Scientist: The target is signal peptidase I from Marinilabiliaceae, possibly just one domain of it. The site mixes greasy side chains with charged ones, so how does a small helical binder cover the former without stranding the latter away from water? Here are the sequences.

Target: MSPFTEIEYLSWLEELLKHGKTVQVPVIGMSMFPFLMKDDVIQVSPIGYDDLKPGQILIFTRENRWIAHRLIKSENGFCYTRGDGNAKEDEPIPFKDVKGVLSGIGSSRWILAKYSFGRIGKVLIKTGVVTGPTFWFLGILSYKILCLYRRVLKVGG

Starting minibinder, 63 residues: MEEEDEKLEFLRELAMLKRQMKMLKSTNGSGESKKIVDKAIERFQEQYNKRLKEYEEKFEEEE

Predicted starting complex, target first:
């Protein structure tokens, strides 16, 4: 089971978000490659239901974990999301479980992610069955290529 | 064996607490939100000190 301090940390972030503050959260997975990568520190800002727009990247809770996935649509108080590296949509999320919206990344990928909120994000929503597995495999491939180069340099050196 | 796994878990927790405090410190605030940030940092500093003391008592005992 996760340490109790992880749960308490997220509780403090929720309190800060309720006071209108942007908070910082580390990315753990690769489900949003190439827009979010493992170990990125992202900025999450509060958002209201009426400000939700398809193509944004929402941060929400599921099973006591914070997840960042792309917003497909919002309807009747529910948010419909999918990871850019996933072929399948998530189960619908009541808005009360949404913690915020991606508002920054501590890297150059912020420019890419920011532009993906518009037309690019809408295309990714429509093509997720194809683009999801593609992005997932490109992420894994990129990591393996870097590992291979590191091994060649160590042996050669 | 199981002691080395437990030691690594302690070290992992200590590193996580340090990272959490670092991220909280980068959250600038004013007024009420600054008080919230400061209180959270103090809470995690206390937890860090407690876990560090437990680690030292368990794995670095000299007597």
């Amino acid at each position: 089971m996760s340490p109790f301090t992880e749960i308490e940390y997220l509780s403090w972030l929720e309190e800060l978000l309720k006071h209108g503050k942007t908070v910082q959260v580390p990315v753990i997975g690769m489900s949003m490659f190439p827009f979010l990568m493992k170990d990125d520190v992202i900025q999450v800002s509060p958002i209201g239901y009426d400000d939700l727009k398809p193509g944004q990247i929402l941060i929400f809770t599921r099973e006591n974990r914070w997840i960042a996935h792309r917003l497909i649509k919002s309807e009747n108080g529910f948010c419909y999301t999918r990871g850019d590296g996933n072929a399948k949509e998530d189960e619908p999320i009541p808005f009360k479980d949404v913690k915020g919206v991606l508002s920054g990344i501590g890297s150059s990928r912020w420019i890419l992610a920011k532009y993906s909120f518009g037309r690019i994000g809408k295309v990714l929503i429509k093509t997720g069955v194809v683009t999801g597995p593609t992005f997932w495999f490109l992420g894994i491939l990129s990591y393996k290529i870097l590992c291979l180069y590191r091994r060649v340099l160590k042996v050669g050196g | 064996m199981e002691e080395e796994d437990e030691k690594l878990e302690f070290l992992r927790e200590l590193a996580m607490l340090k990272r959490q405090m670092k991220m909280l410190k980068s959250t600038n605030g004013s007024g009420e939100s600054k008080k919230i940030v400061d209180k959270a940092i103090e809470r995690f500093q206390e937890q860090y000190n407690k876990r560090l003391k437990e680690y030292e008592e368990k794995f670095e005992e000299e007597e």

Colleague: We can only judge from models: every structure and outcome here is computed, and none is measured in an assay.

Scientist: Take E13F, Q20M and L24A together, in the binder's first helix. Is that mutant predicted to bind more strongly or more weakly than the start?

Colleague: More weakly, so the start remains the working design. Neither has a reliable placement on the target, which leaves no contacts to explain the difference.

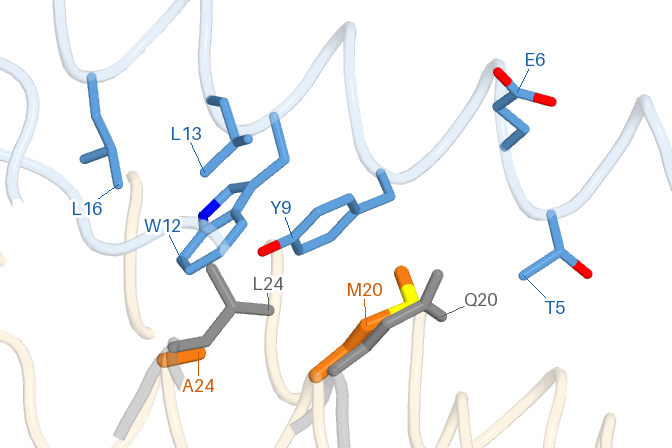
Q20M and L24A near target Tyr9, Trp12 and Leu16, with old side chains gray, new ones orange and target residues blue. In every panel, a dashed line is a polar contact in that particular model; the discussion ignores those that don't recur across predictions.

Scientist: On the predictions, should Q20Y alone go into affinity maturation?

Colleague: Yes, it seems to boost binding greatly, and it becomes the working design. The binder now settles into a defined position, with its Tyr20 against target Thr5, Glu6 and Tyr9. A broad, rigid ring probably covers this helical surface better than flexible, polar glutamine.

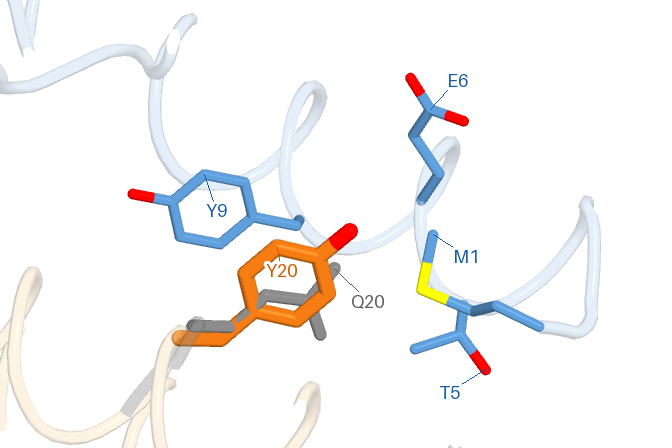
Q20Y beside target Met1, Thr5, Glu6 and Tyr9.

Scientist: Tighter or looser predicted binding after M16F, in the first helix, with A40R, in the second?

Colleague: Far looser, and the complex is no longer well defined. Binder Met16 rests on target Met1, and binder Ala40 on target Trp12. A long, charged arginine may not fit where a methyl group meets that ring, but the phenylalanine could also be responsible.

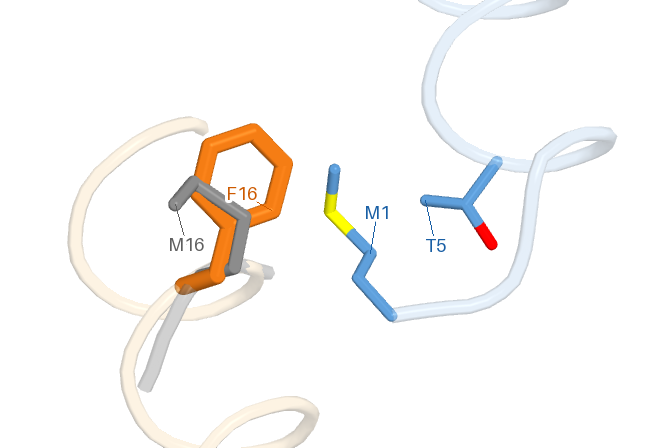
M16F, laid onto the earlier design's pose, near target Met1 and Thr5.

Scientist: Does L24A with A40L strengthen or weaken the modelled complex?

Colleague: It weakens it greatly, leaving no dependable binding position. Binder Leu24 lies against target Tyr9, so alanine there may leave a gap, while leucine at 40 may crowd target Trp12. Volume removed in one place can't necessarily be repaid in another.

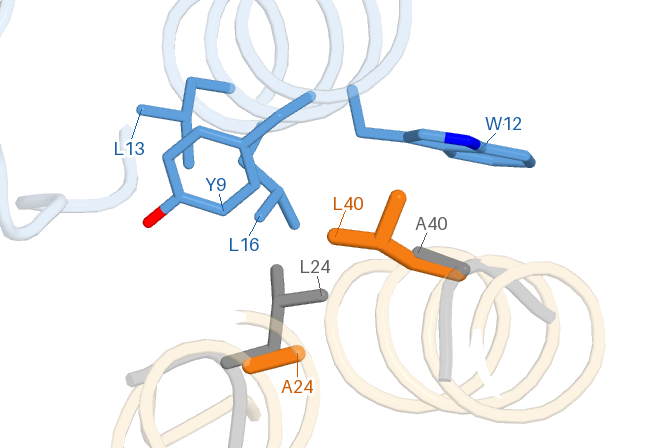
A40L and L24A near target Tyr9, Trp12, Leu13 and Leu16.

Scientist: Say we engineer in M16L alone. Predicted gain, loss or no real change?

Colleague: No real change, so we keep Met16. Leucine touches target Met1 just as methionine does, suggesting that either medium-sized hydrophobic side chain serves.

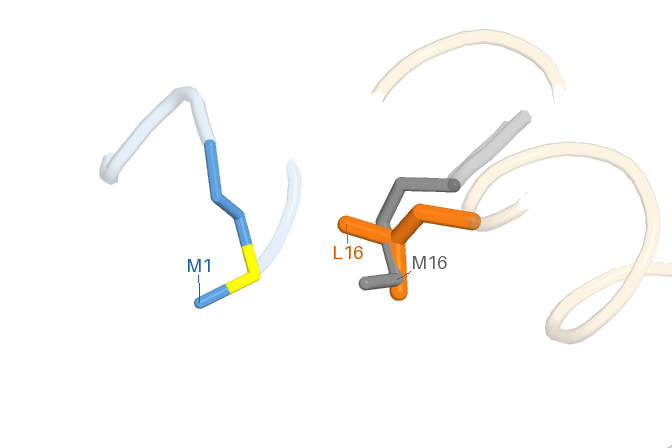
M16L next to target Met1.

Scientist: Which better describes the predicted effect of T27V with S30D, in the loop between the binder's helices: stronger binding or weaker?

Colleague: Stronger, and both join the working design. Thr27 only grazes target Leu16, Thr22 and Val23, whereas Val27 sits against target Lys21. Ser30 has no lasting contact, whereas Asp30 forms a salt bridge with that same lysine. Lysine offers a greasy stem and a charged tip, and this pair plausibly suits both, though we can't divide the credit.

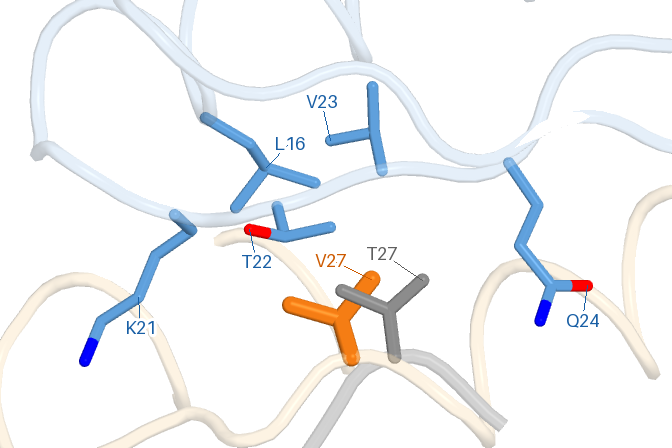
T27V near target Leu16, Lys21, Thr22 and Val23.

Scientist: Do the predictions support taking L24F, A40V and F44W into maturation?

Colleague: No, they seem to undermine binding severely, and the docking becomes uncertain. In the working design, Leu24 meets target Tyr9, Ala40 meets Trp12, and second-helix Phe44 spans Glu8, Tyr9 and Trp12. Every substitution adds bulk against this patch, so overfilling is a reasonable guess.

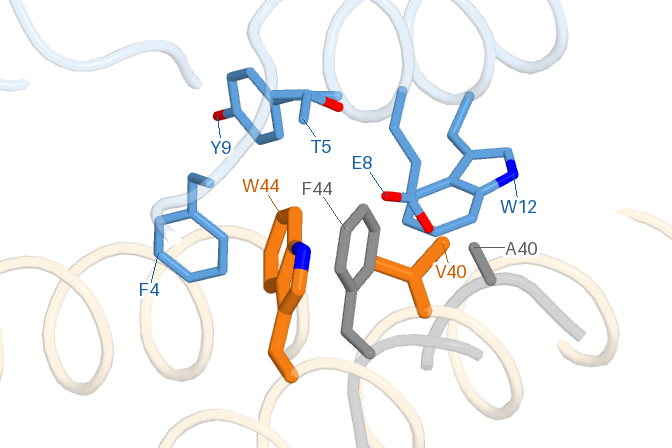
F44W and A40V near target Glu8, Tyr9 and Trp12.

Scientist: With E32K, V37F and A40L, all in the second helix, is binding expected to be tighter or looser?

Colleague: Much looser, with no trustworthy arrangement of the chains. The original Glu32 contacts target His19, Val37 contacts Leu16, and Ala40 contacts Trp12. Reversing a charge and enlarging two side chains could each disturb how the helix lies.

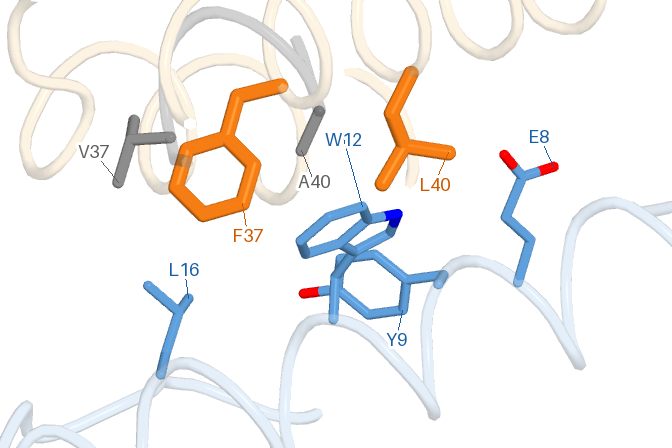
A40L and V37F near target Tyr9, Trp12 and Leu16.

Scientist: Would R12Y, M23K and S33Q strengthen or weaken the predicted complex?

Colleague: Weaken it sharply, and the binder loses its settled position. In its first helix, Arg12 only brushes target Met1, but Met23 nestles among target Tyr9, Gln24, Pro26 and Val41. In its second, Ser33 touches target Lys21. Burying a lysine charge in Met23's largely nonpolar niche looks costly, although that substitution isn't isolated.

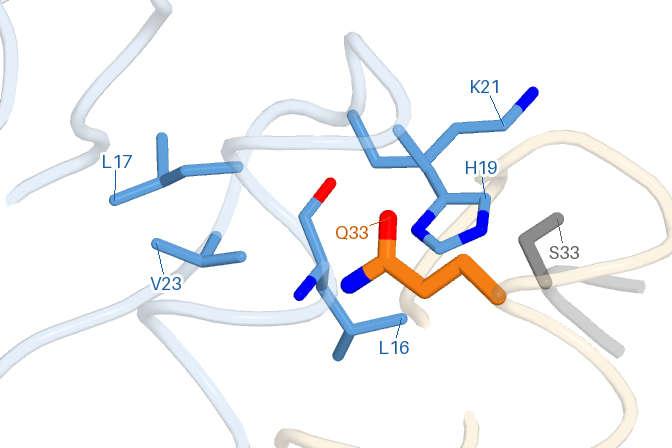
S33Q, laid onto the earlier design's pose, near target Leu16, His19 and Lys21.

Scientist: Suppose we put R19Q into the first helix. Do the models give a gain, a loss or no real change?

Colleague: No real change, and Arg19 stays for now. The arginine hydrogen-bonds to the backbone of target Asp39, while glutamine merely skims target Val41. That bond seems dispensable, perhaps because water is an equally good partner.

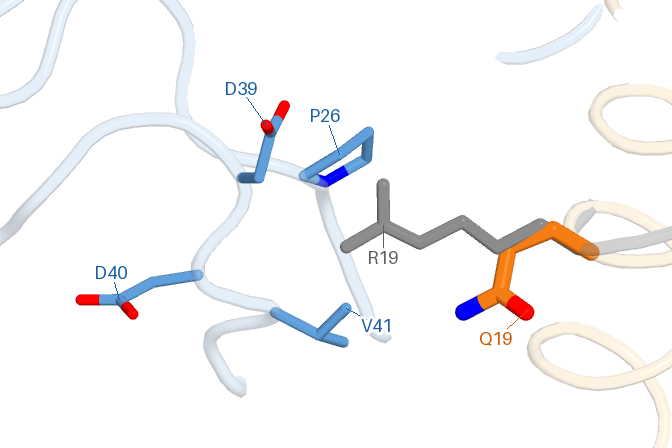
R19Q near target Pro26, Asp39 and Val41.

Scientist: Is the mutant with M23F, S26A and K53A a stronger predicted binder than the working design, or a weaker one?

Colleague: Neither; it comes out about equal and isn't adopted. Phe23 keeps methionine's contacts with target Tyr9, Gln24, Pro26 and Val41, so the niche apparently accepts a ring. At the end of the first helix, Ala26 trades serine's hydrogen bond to target Gln24 for a faint touch. Position 53, in the second helix, makes no steady contact either way.

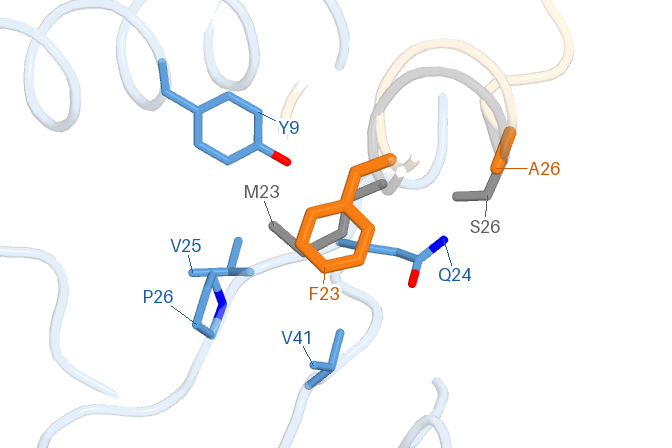
M23F and S26A near target Tyr9, Gln24, Pro26 and Val41.

Scientist: Should S33D with A40I go into the maturation round, going by the models?

Colleague: No, the pair seems very damaging to binding, and no clear complex forms. Aspartate might look attractive where binder Ser33 meets target Lys21, but it comes with a bulky, branched isoleucine where Ala40 meets target Trp12. Every mutant so far that enlarges position 40 fares far worse, which suggests tight space, though each carries other substitutions.

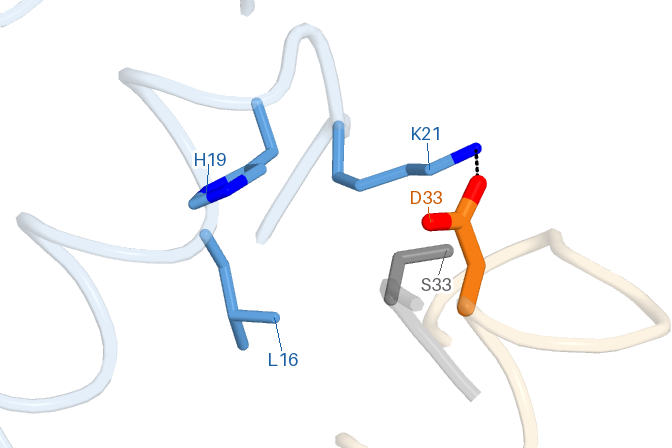
S33D near target Leu16, His19 and Lys21.

Scientist: After F44L, is the modelled binding tighter or looser?

Colleague: Looser, so Phe44 stays. Phenylalanine reaches target Glu8, Tyr9 and Trp12, while leucine keeps only Trp12. Binder Ile36 also loses its contact with Trp12, and binder Gln47 its hydrogen bond to Glu8. The flat ring probably helps seat the whole second helix, which hydrophobicity alone doesn't achieve.

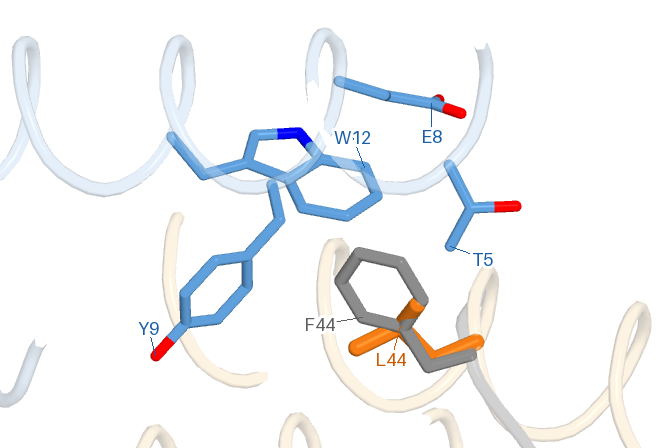
F44L near target Glu8, Tyr9 and Trp12.

Scientist: Do D30Q and I36Y strengthen or weaken the computed complex?

Colleague: They weaken it greatly. Neutral Gln30 gives up the salt bridge to target Lys21. In the second helix, Ile36 touches target Trp12, Glu15, Leu16 and His19, and tyrosine keeps all but His19. Binder Glu32 also comes away from His19, and Ser33 from Lys21. This end of the interface seems to loosen, whether from the lost charge, the larger ring or both.

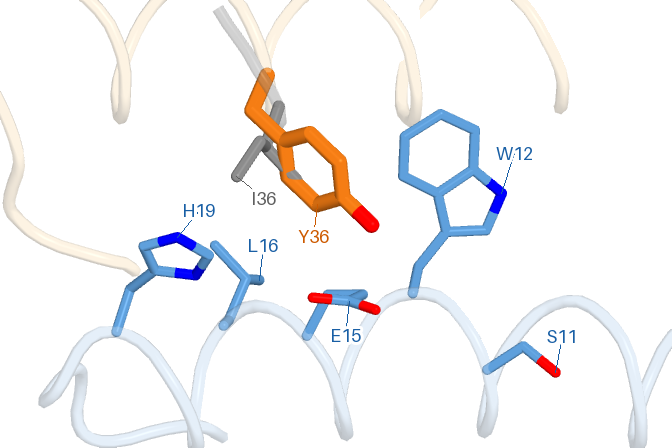
I36Y near target Trp12, Glu15, Leu16 and His19.

Scientist: Say we combine R19Q, Q47L and E63P. Predicted gain, loss or no real change?

Colleague: A gain, and all three enter the working design. Gln19 replaces arginine's hydrogen bond to the target Asp39 backbone with light contact on Pro26 and Val41. In the second helix, Leu47 gives up glutamine's hydrogen bond to target Glu8 and only brushes it. Position 63, at the binder's tail, has no steady contact before or after. R19Q alone makes little difference, so the others or the combination may matter, but the contacts don't explain the gain.

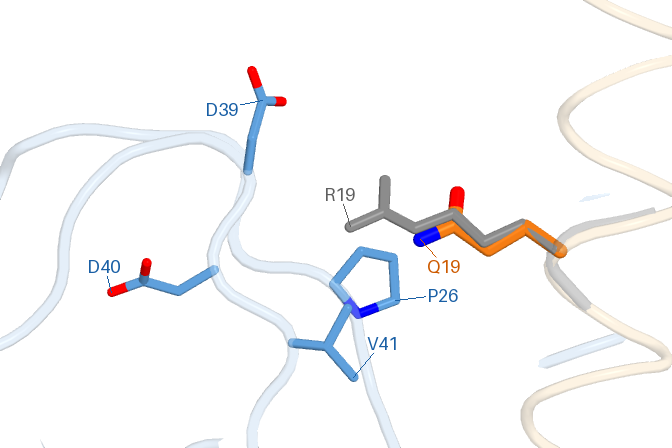
R19Q beside target Pro26, Asp39 and Val41.

Scientist: Does M23L make a stronger predicted binder or a weaker one?

Colleague: Neither, it's about equivalent, and Met23 stays. Leucine keeps the contacts with target Tyr9, Gln24, Pro26 and Val41, though binder Val27 slips off target Val23. The niche appears to care more about nonpolar character than exact shape.

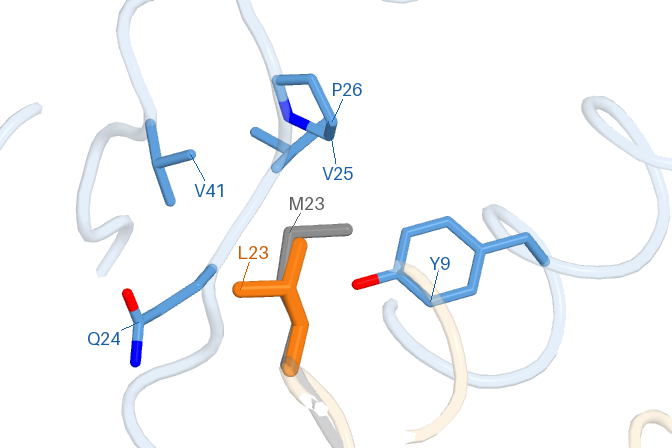
M23L near target Tyr9, Gln24, Pro26 and Val41.

Scientist: Which design comes out best overall?

Colleague: The one carrying R19Q, Q20Y, T27V, S30D, Q47L and E63P. It is predicted to bind far better than the start, with a confidently modelled interface.

Final design: MEEEDEKLEFLRELAMLKQYMKMLKSVNGDGESKKIVDKAIERFQELYNKRLKEYEEKFEEEP

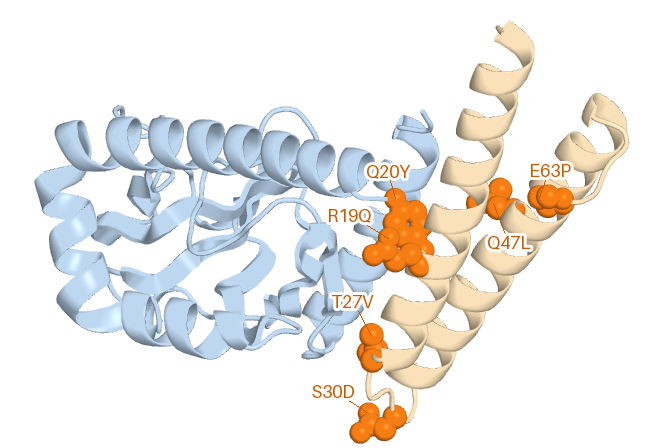
The whole final complex, with the target pale blue, the binder pale orange and side chains that differ from the start as orange spheres.

Scientist: So what does this target want from a binder?

Colleague: The predictions favor aromatic and aliphatic cover for its helical face. The clearest cases are binder Tyr20, against target Thr5 and Tyr9, and binder Phe44, across Glu8, Tyr9 and Trp12. Around them, they favor retaining Leu24 on Tyr9, Ile36 and Val37 on Leu16, and a small Ala40 on Trp12. Binder position 23 accepts methionine, leucine or apparently phenylalanine. In the loop, nonpolar Val27 with acidic Asp30 suits target Lys21, while the hydrogen bonds from binder positions 19, 26 and 47 look expendable.

The models argue against leucine at 44. More tentatively, since these substitutions come only in groups, they argue against extra bulk at 36, 37 or 40, resizing Leu24, a positive charge at 23 and losing the negative charge at 30.